# Shaping a minibinder against a bacterial universal stress protein

The target, a bacterial universal stress protein: MKKISRILYATDFSESSAPAAEYALTLAQLAGADIHVLHVIGELEDKRRGRIPPEAFELFEKEIEVHVVKEMDQFCRQHLRDEVRYTTETTIGKPFQVILATARSQNADLIVMGTHGRTGIEHVLMGSTAERVVRRSPIPVLTVPCHDGK

The starting design, a 93-residue minibinder: PLTEDEALREIKEALNGEISDDIEKIFRFAVAMALPLYFPLGPGRYIRQYIDDGDIVLELYEEEEERRRRRDRDDDDDDDRRYRRRRRRRFRR

Folding the sequences together gives this model.
Amino acid sequence: MKKISRILYATDFSESSAPAAEYALTLAQLAGADIHVLHVIGELEDKRRGRIPPEAFELFEKEIEVHVVKEMDQFCRQHLRDEVRYTTETTIGKPFQVILATARSQNADLIVMGTHGRTGIEHVLMGSTAERVVRRSPIPVLTVPCHDGK
Amino acid sequence: PLTEDEALREIKEALNGEISDDIEKIFRFAVAMALPLYFPLGPGRYIRQYIDDGDIVLELYEEEEERRRRRDRDDDDDDDRRYRRRRRRRFRR
Repeated sequence: MKKISRILYATDFSESSAPAAEYALTLAQLAGADIHVLHVIGELEDKRRGRIPPEAFELFEKEIEVHVVKEMDQFCRQHLRDEVRYTTETTIGKPFQVILATARSQNADLIVMGTHGRTGIEHVLMGSTAERVVRRSPIPVLTVPCHDGK
Repeated sequence: PLTEDEALREIKEALNGEISDDIEKIFRFAVAMALPLYFPLGPGRYIRQYIDDGDIVLELYEEEEERRRRRDRDDDDDDDRRYRRRRRRRFRR
């Protein structure tokens, strides 16, 4: 591997994710790399999904999608500014699978992701999601400790 | 535990004797900032940095092949049986 040209930054838009974004920006500037920003929308569990009529579920997914695109734009403007070239992606799926698949499809040379405290999805990312990414990643992984968003 | 130079030497060996300036800069930056870092060297082998009781620890980790294969099978089985994807969208700028 001769050069770091593309950094995959996985974010959940939380305030605790801001330190990871700043490190991803700094590393991109240090290497002259682009950033691909990824947000993974968690899937609904099977038993909860069955309580939503199909047509309402489609509308719900569309509204989530619109909201997430707006949040992604705001997050990137606030934390990456115009200081680095970046692209964005929002994908529904299991976080560790989507992170690894996106790293491959975007030809990432480094993964940057945050870790979280003892909250639900944040706990998974800090525990099993990060562990699964590290075990399977063919490229370096940098994890940034999160702090409680107080 | 490894020094930074020892860890870079292991990375260099894994990359067939050559390491780019970018990789070295990022590695040294992560160490300087005490960021947990995982650098793969091959199947089940990686350099990791973590904090133990306030101290930065940098080490070469090697997972036994049998344990690695067992874990990979368990993860794949769980993932395949528990996840459904209804929709995948990409938004690019």

The site combines a hydrophobic patch (target Ile4, Tyr23, Leu27, Leu110 and Leu142), a strand edge from Val141 to Thr143, and a helix bearing Arg132, Arg135 and Arg136. The starting binder lays its second helix on the patch, pairs residues 36 to 38 with the strand, and turns an aspartate-rich loop toward the arginines. All structures and binding outcomes here are model predictions, and experiments might disagree. Each candidate is built on the best design so far and compared with it.

## From the outer rim to the target's N-terminus

Y83F presumably leaves the binder on par with the starting design in predicted binding. The binder's Tyr83, on its fourth strand, only grazes target Glu43 and Pro95, while phenylalanine brushes target Gln97 in a shifted pose. The missing hydroxyl seems to matter little, and the edit is not kept.

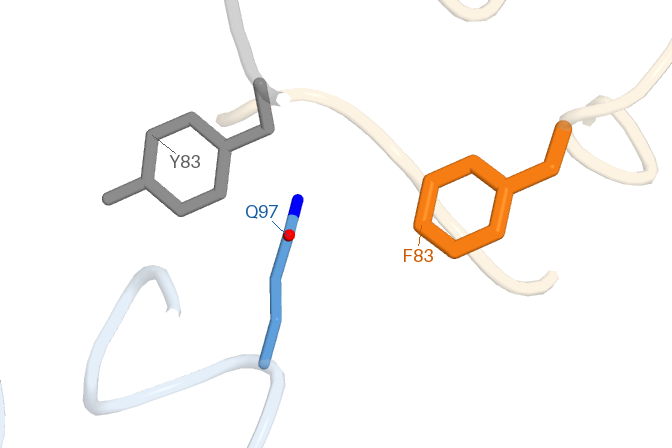
Y83F near target Gln97, with the old binder laid onto the new pose, the old side chain in gray, the new in orange and the target in blue. Each close-up shows one of several predicted models, with close polar atoms joined by dashes; the text counts only contacts that most of the models share.

L35G/Y38F is predicted to make the binder far less potent. Binder Leu35 normally rests against target Tyr23 and Leu142, while Tyr38 touches target Val134 and pairs its backbone with Val141. The candidate has no reliable pose and is dropped. Glycine removes a hydrophobic side chain and loosens the backbone, a plausible cause, but the edits' effects cannot be separated.

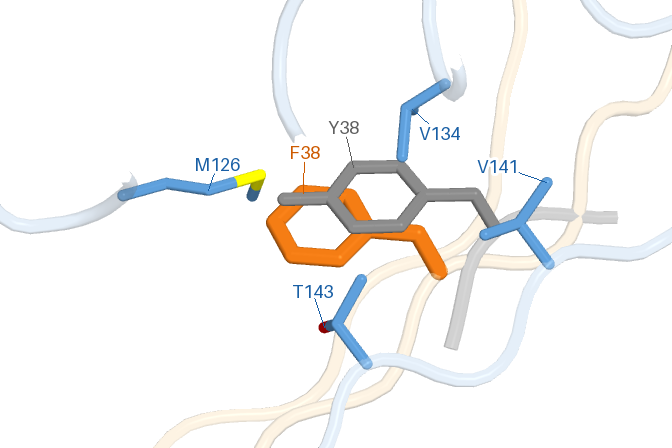
Y38F with target Met126, Val134, Val141 and Thr143.

For I19M, the computed consequence for complex formation is a gain. Binder Ile19 has no lasting target contact, and methionine only skims target Lys2. The pose moves, however, and binder Glu18 and Ser20 gain backbone hydrogen bonds with Lys2. These may outweigh the lost links from binder Asp22 to target Ile4 and binder Tyr46 to target Val134. I19M is carried forward.

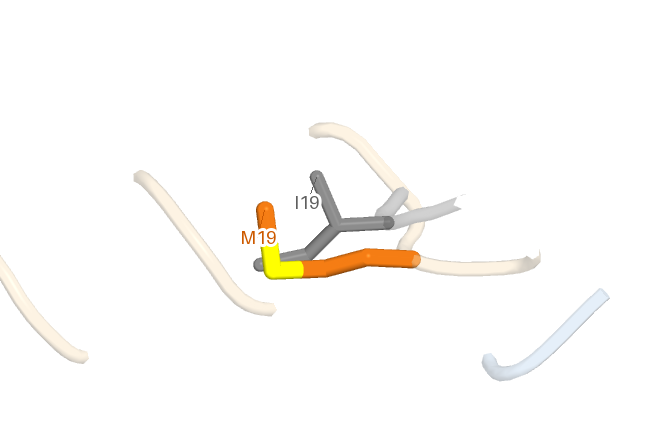
I19M, with no target residue close enough to draw.

According to the structural model, L15Q decreases binding. Leu15, in the binder's first helix, lies against target Lys2, whereas glutamine meets Met1. The backbone pairing of binder Glu18 and Ser20 with Lys2 disappears, although Asp22 regains its bond and Arg71 pairs with target Glu131. A polar side chain may support this corner less well, and leucine stays.

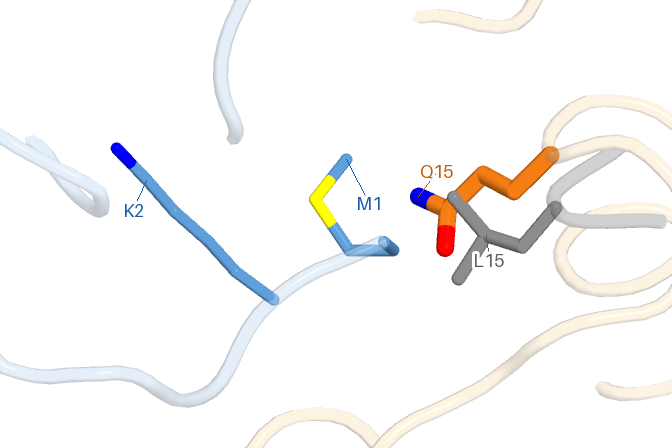
L15Q beside target Met1 and Lys2.

With R92N in place, the binder is expected to hold the target about as before. The pose shifts, but neither arginine nor asparagine makes a persistent contact from this spot in the binder's tail, so the charge appears dispensable. The edit is set aside.

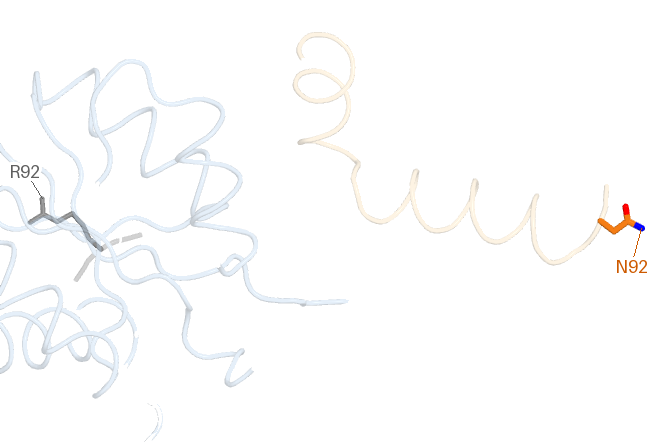
R92N, with the old binder laid onto the new pose and no target residue in drawing range.

## The hydrophobic patch and its surroundings

Introduce L37F and you get an improvement in predicted binding. Both side chains reach target Leu142 from the binder's first strand, and the larger ring may fill that hydrophobic surface better. The benefit could also be indirect: binder Asp22 bonds to target Ile4 again, Arg71 pairs with target Glu131, and Asp75 meets target Phe96, while Asp79 leaves target Lys94. L37F joins I19M.

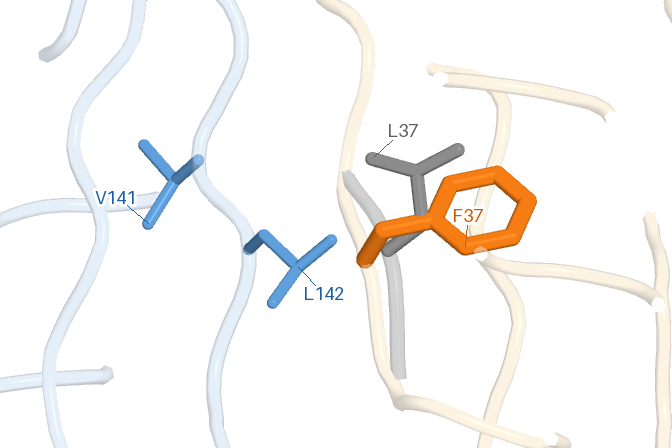
L37F with target Val141 and Leu142.

In modelled binding, Y38F/P40G makes the binder far inferior to the best design so far. Binder Tyr38 had contacted target Met126, Val134 and Val141, and Pro40 had nestled against target Pro138, Ile139 and Pro140. No dependable pose emerges, so the pair is discarded. Losing proline's rigid ring could be responsible, but so could Y38F, which this candidate shares with L35G/Y38F.

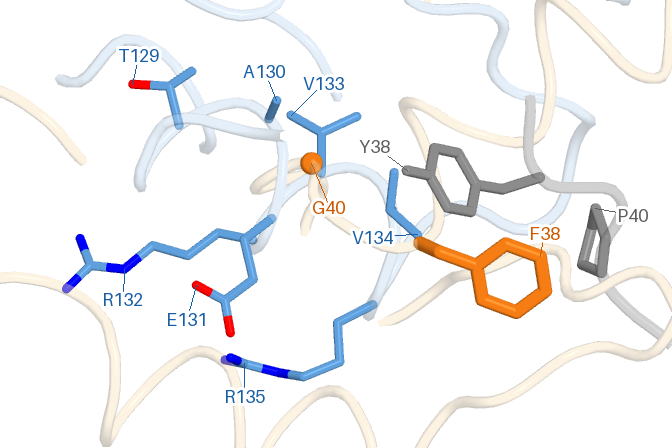
Y38F/P40G laid onto the earlier design's pose, beside target residues Thr129 through Arg135.

R90E may leave the binder about equally potent, going by the prediction. In the current design, Arg90 on the binder's fourth strand has no stable partner on the target, and glutamate finds none either. A hydrogen bond between binder Asp78 and target Gln97 goes at no evident cost. Arginine is retained.

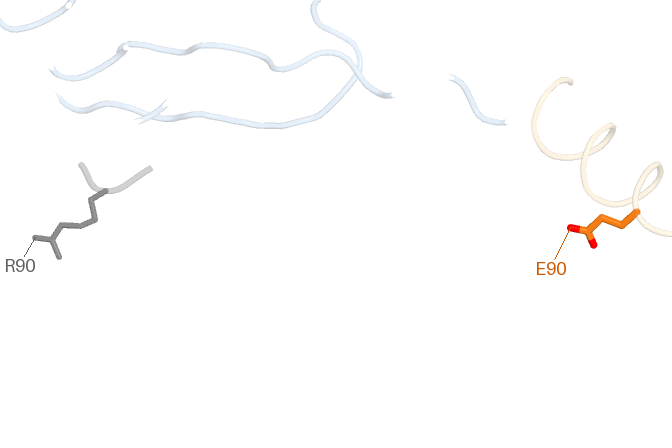
R90E, with the old binder overlaid on the new pose and no target residue near enough to show.

The predicted consequence of D22V/R82E is a large loss of binding. Asp22, on the binder's second helix, forms a salt bridge with target Lys3, hydrogen-bonds to the Ile4 backbone and touches Ala31. Valine keeps only the Ala31 contact. Binder Arg82 merely grazes target Arg49, and glutamate loses that touch. The missing Asp22 carboxylate is the likelier cause, though it is not tested alone. Neither edit is kept.

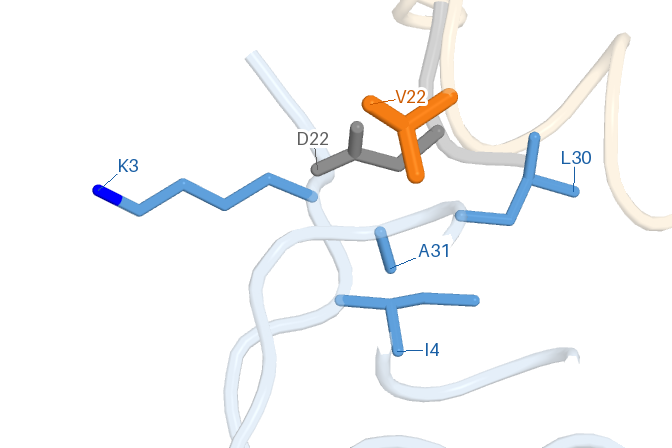
D22V among target Lys3, Ile4, Leu30 and Ala31.

According to the model, Y83F, now tried on the I19M/L37F design, leaves binding essentially unaffected. The binder's tyrosine leans on target Glu43, which phenylalanine hardly reaches. Elsewhere, binder Ser20 and Asp72 gain contacts with target Lys3 and Arg136 respectively, while Asp78 loses its bond to target Gln97. These changes may offset one another, and tyrosine stays.

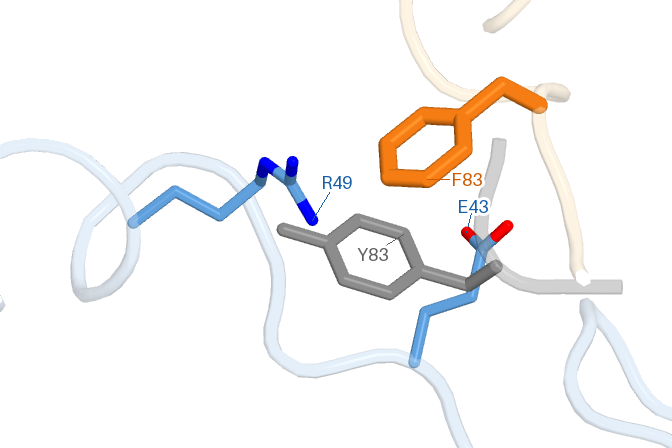
Y83F near target Glu43 and Arg49, with the old binder laid onto the new pose.

Once I26L/D76T is made, the binder is expected to bind far more loosely. At binder position 26, leucine touches the same target residues as isoleucine: Ile4, Leu27 and Leu110. Threonine gives up Asp76's salt bridge to target Arg136, and binder Arg71 parts from target Glu131 and Arg135. Lost charge pairing may explain the drop, but a subtler misfit of leucine remains possible. The pair is dropped.

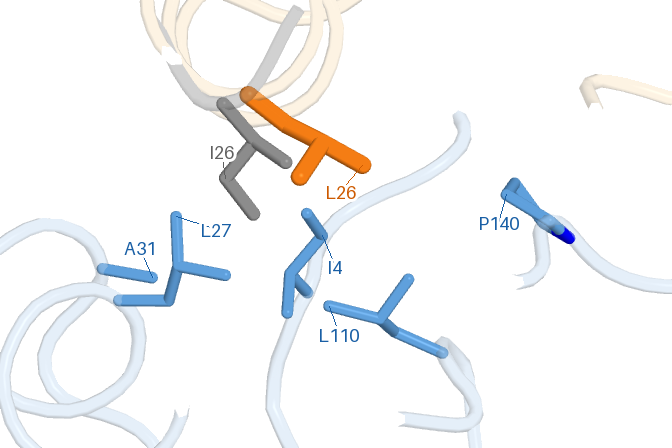
I26L with target Ile4, Leu27, Ala31, Leu110 and Pro140.

Introduce R86H/R92L and there is no real shift in computed binding. Binder Arg86 lightly touches target Thr91, and Arg92 now skims target Arg85 and Tyr86. Neither replacement holds a contact, which suggests that these glancing encounters contribute little. The best design so far is unchanged.

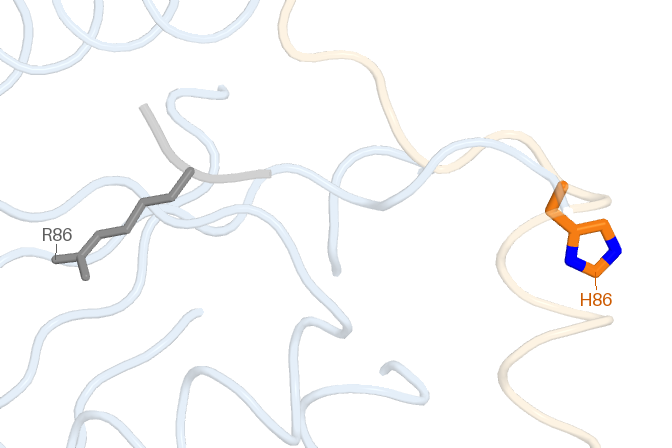
R86H, with the old binder superposed on the new pose and no target residue close enough to draw.

## The binder's loops

A34E/R81P makes the binder far superior in predicted binding. Binder position 34 has no steady target contact before or after, and Pro81 only brushes target Arg135 and Arg136, where Arg81 had no lasting partner.

The direct contacts do not explain so large a gain, but the pose changes. Binder Leu35 adds target Val144, and Phe37 adds target Leu110 and Pro140, as binder Ile26 and Phe39 let go of those respective residues. Binder Arg71 also loses its salt bridge. Proline may stiffen the loop, and a less positive binder may suit the target's arginines, but neither edit can claim the credit alone. Both are carried forward.

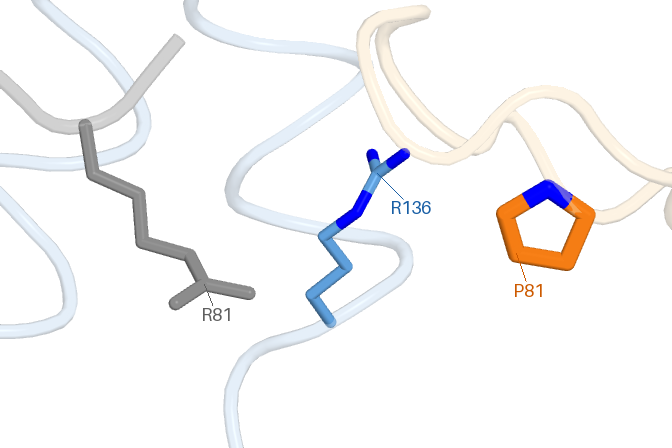
R81P near target Arg136, with the old binder laid onto the new pose.

D80L is predicted to leave the binder about as potent as before. Binder Asp80 forms salt bridges with target Arg132 and Arg136, while leucine simply rests against Arg132. Binder Asp77 picks up a salt bridge to that same arginine, so a neighboring acid may be compensating. The edit is not adopted.

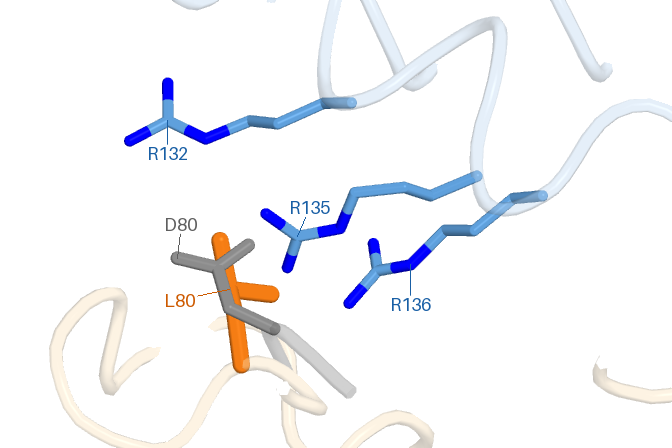
D80L with target Arg132, Arg135 and Arg136.

For D80R, the computed effect on complex formation is no appreciable difference. The binder trades its salt bridges at position 80 for a faint touch on target Arg135. A positive charge beside arginines might seem costly, and the contacts do not show why it is tolerated. Together with D80L, this suggests that Asp80 is not essential, though it stays.

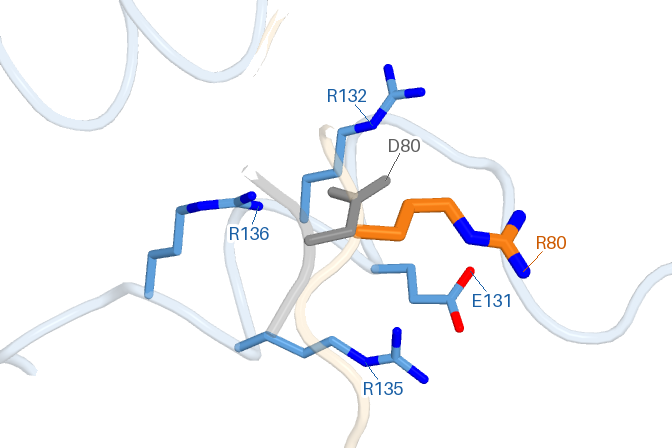
D80R with target Glu131, Arg132, Arg135 and Arg136.

## Either end of the second helix

According to the structural model, P36F decreases binding. Like proline, phenylalanine at binder position 36 pairs its backbone with target Thr143 and touches Pro145. Yet the pose shifts, separating binder Leu35 from target Val144, Phe37 from target Leu110, and Asp22 from its hydrogen bond to target Ile4, despite new contacts with target Lys2. Proline probably helps set the loop's shape, and it is retained.

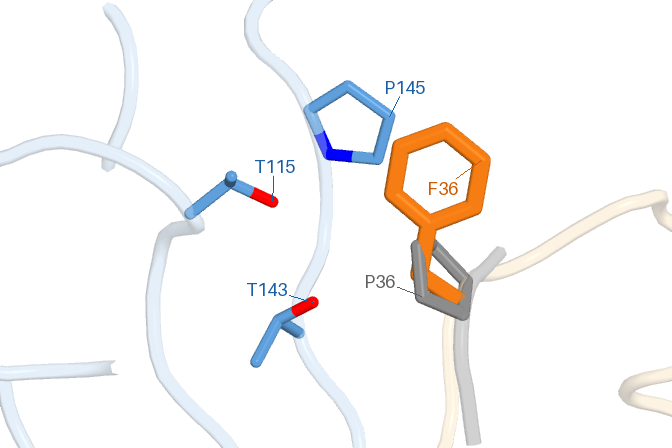
P36F with target Thr115, Thr143 and Pro145.

With D22F/P36N, the binder is expected to bind more loosely. Binder Phe22 touches target Lys3 and Ala31 but lacks aspartate's salt bridge and hydrogen bond. Binder Asn36 keeps the backbone pairing and adds hydrogen bonds to target Thr115 and Thr143, yet neighboring Phe37 loses target Leu110 and Val141. Either edit could be responsible, and neither is kept.

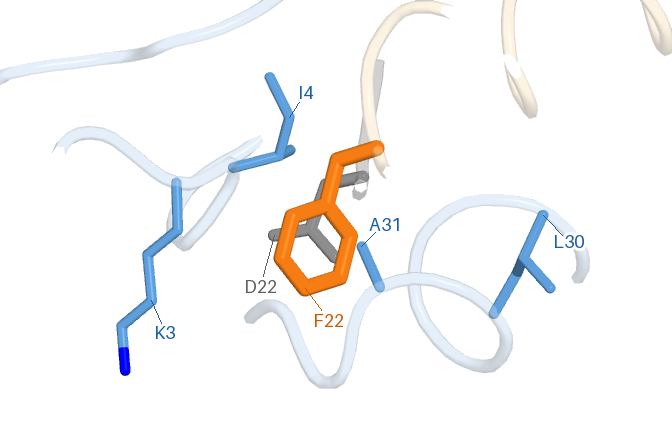
D22F among target Lys3, Ile4, Leu30 and Ala31.

Introduce S20M and predicted binding declines. Binder Ser20 hydrogen-bonds with the backbone of target Met1 and Lys2, whereas methionine lies along Met1, Lys2 and Lys3 without those bonds. In the shifted pose, binder Leu35 and Phe37 lose some packing while Ile26, Pro36 and Phe39 gain some. A small polar residue seems better suited to this exposed backbone, and serine stays.

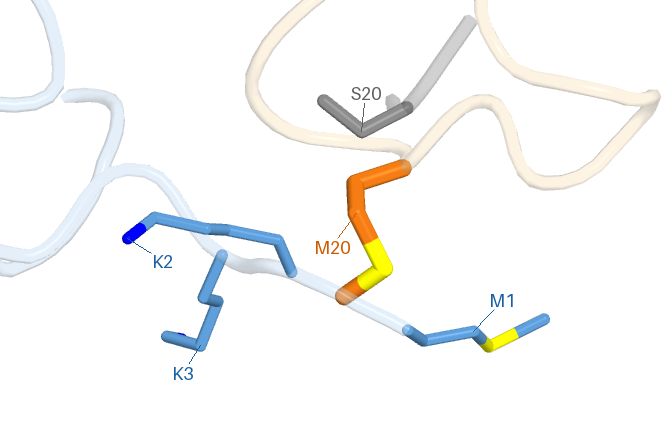
S20M beside target Met1, Lys2 and Lys3.

## What this target wants from a binder

The best design overall carries I19M/A34E/L37F/R81P and is predicted to bind far better than the starting design.

Its sequence: PLTEDEALREIKEALNGEMSDDIEKIFRFAVAMELPFYFPLGPGRYIRQYIDDGDIVLELYEEEEERRRRRDRDDDDDDDPRYRRRRRRRFRR

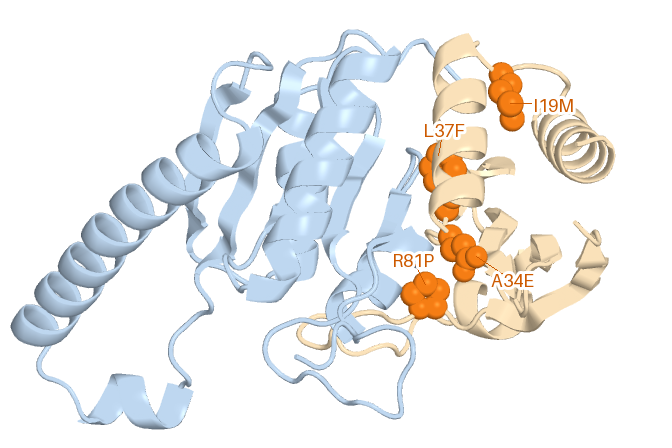
The whole final complex, with the target in pale blue, the binder in pale orange and side chains that differ from the start as orange spheres.

The predictions favor a hydrophobic center beside a paired strand. Binder Ile23, Ile26, Phe29, Met33 and Leu35 cover the patch around target Ile4, Tyr23 and Leu27. Phenylalanine does better than leucine at binder position 37, over target Leu142. Binder Pro36 and Tyr38 supply backbone bonds to target Thr143 and Val141, and Pro40 fits against target Pro138 to Pro140.

At the target's N-terminus, they favor binder Leu15 and Met19, a small hydrogen-bonding serine at 20 and probably aspartate at 22. Facing the target's arginines, the preferred design has an acidic loop, tolerant at position 80, followed by Pro81, whose benefit is seen only together with Glu34. The edits tried at binder positions 83, 86, 90 and 92 make little predicted difference.

The predictions argue against glutamine at binder position 15, methionine at 20 and phenylalanine at 36. They also disfavor the paired edits that put glycine at 35 or 40 alongside Y38F, make position 22 hydrophobic, or combine I26L with the loss of Asp76.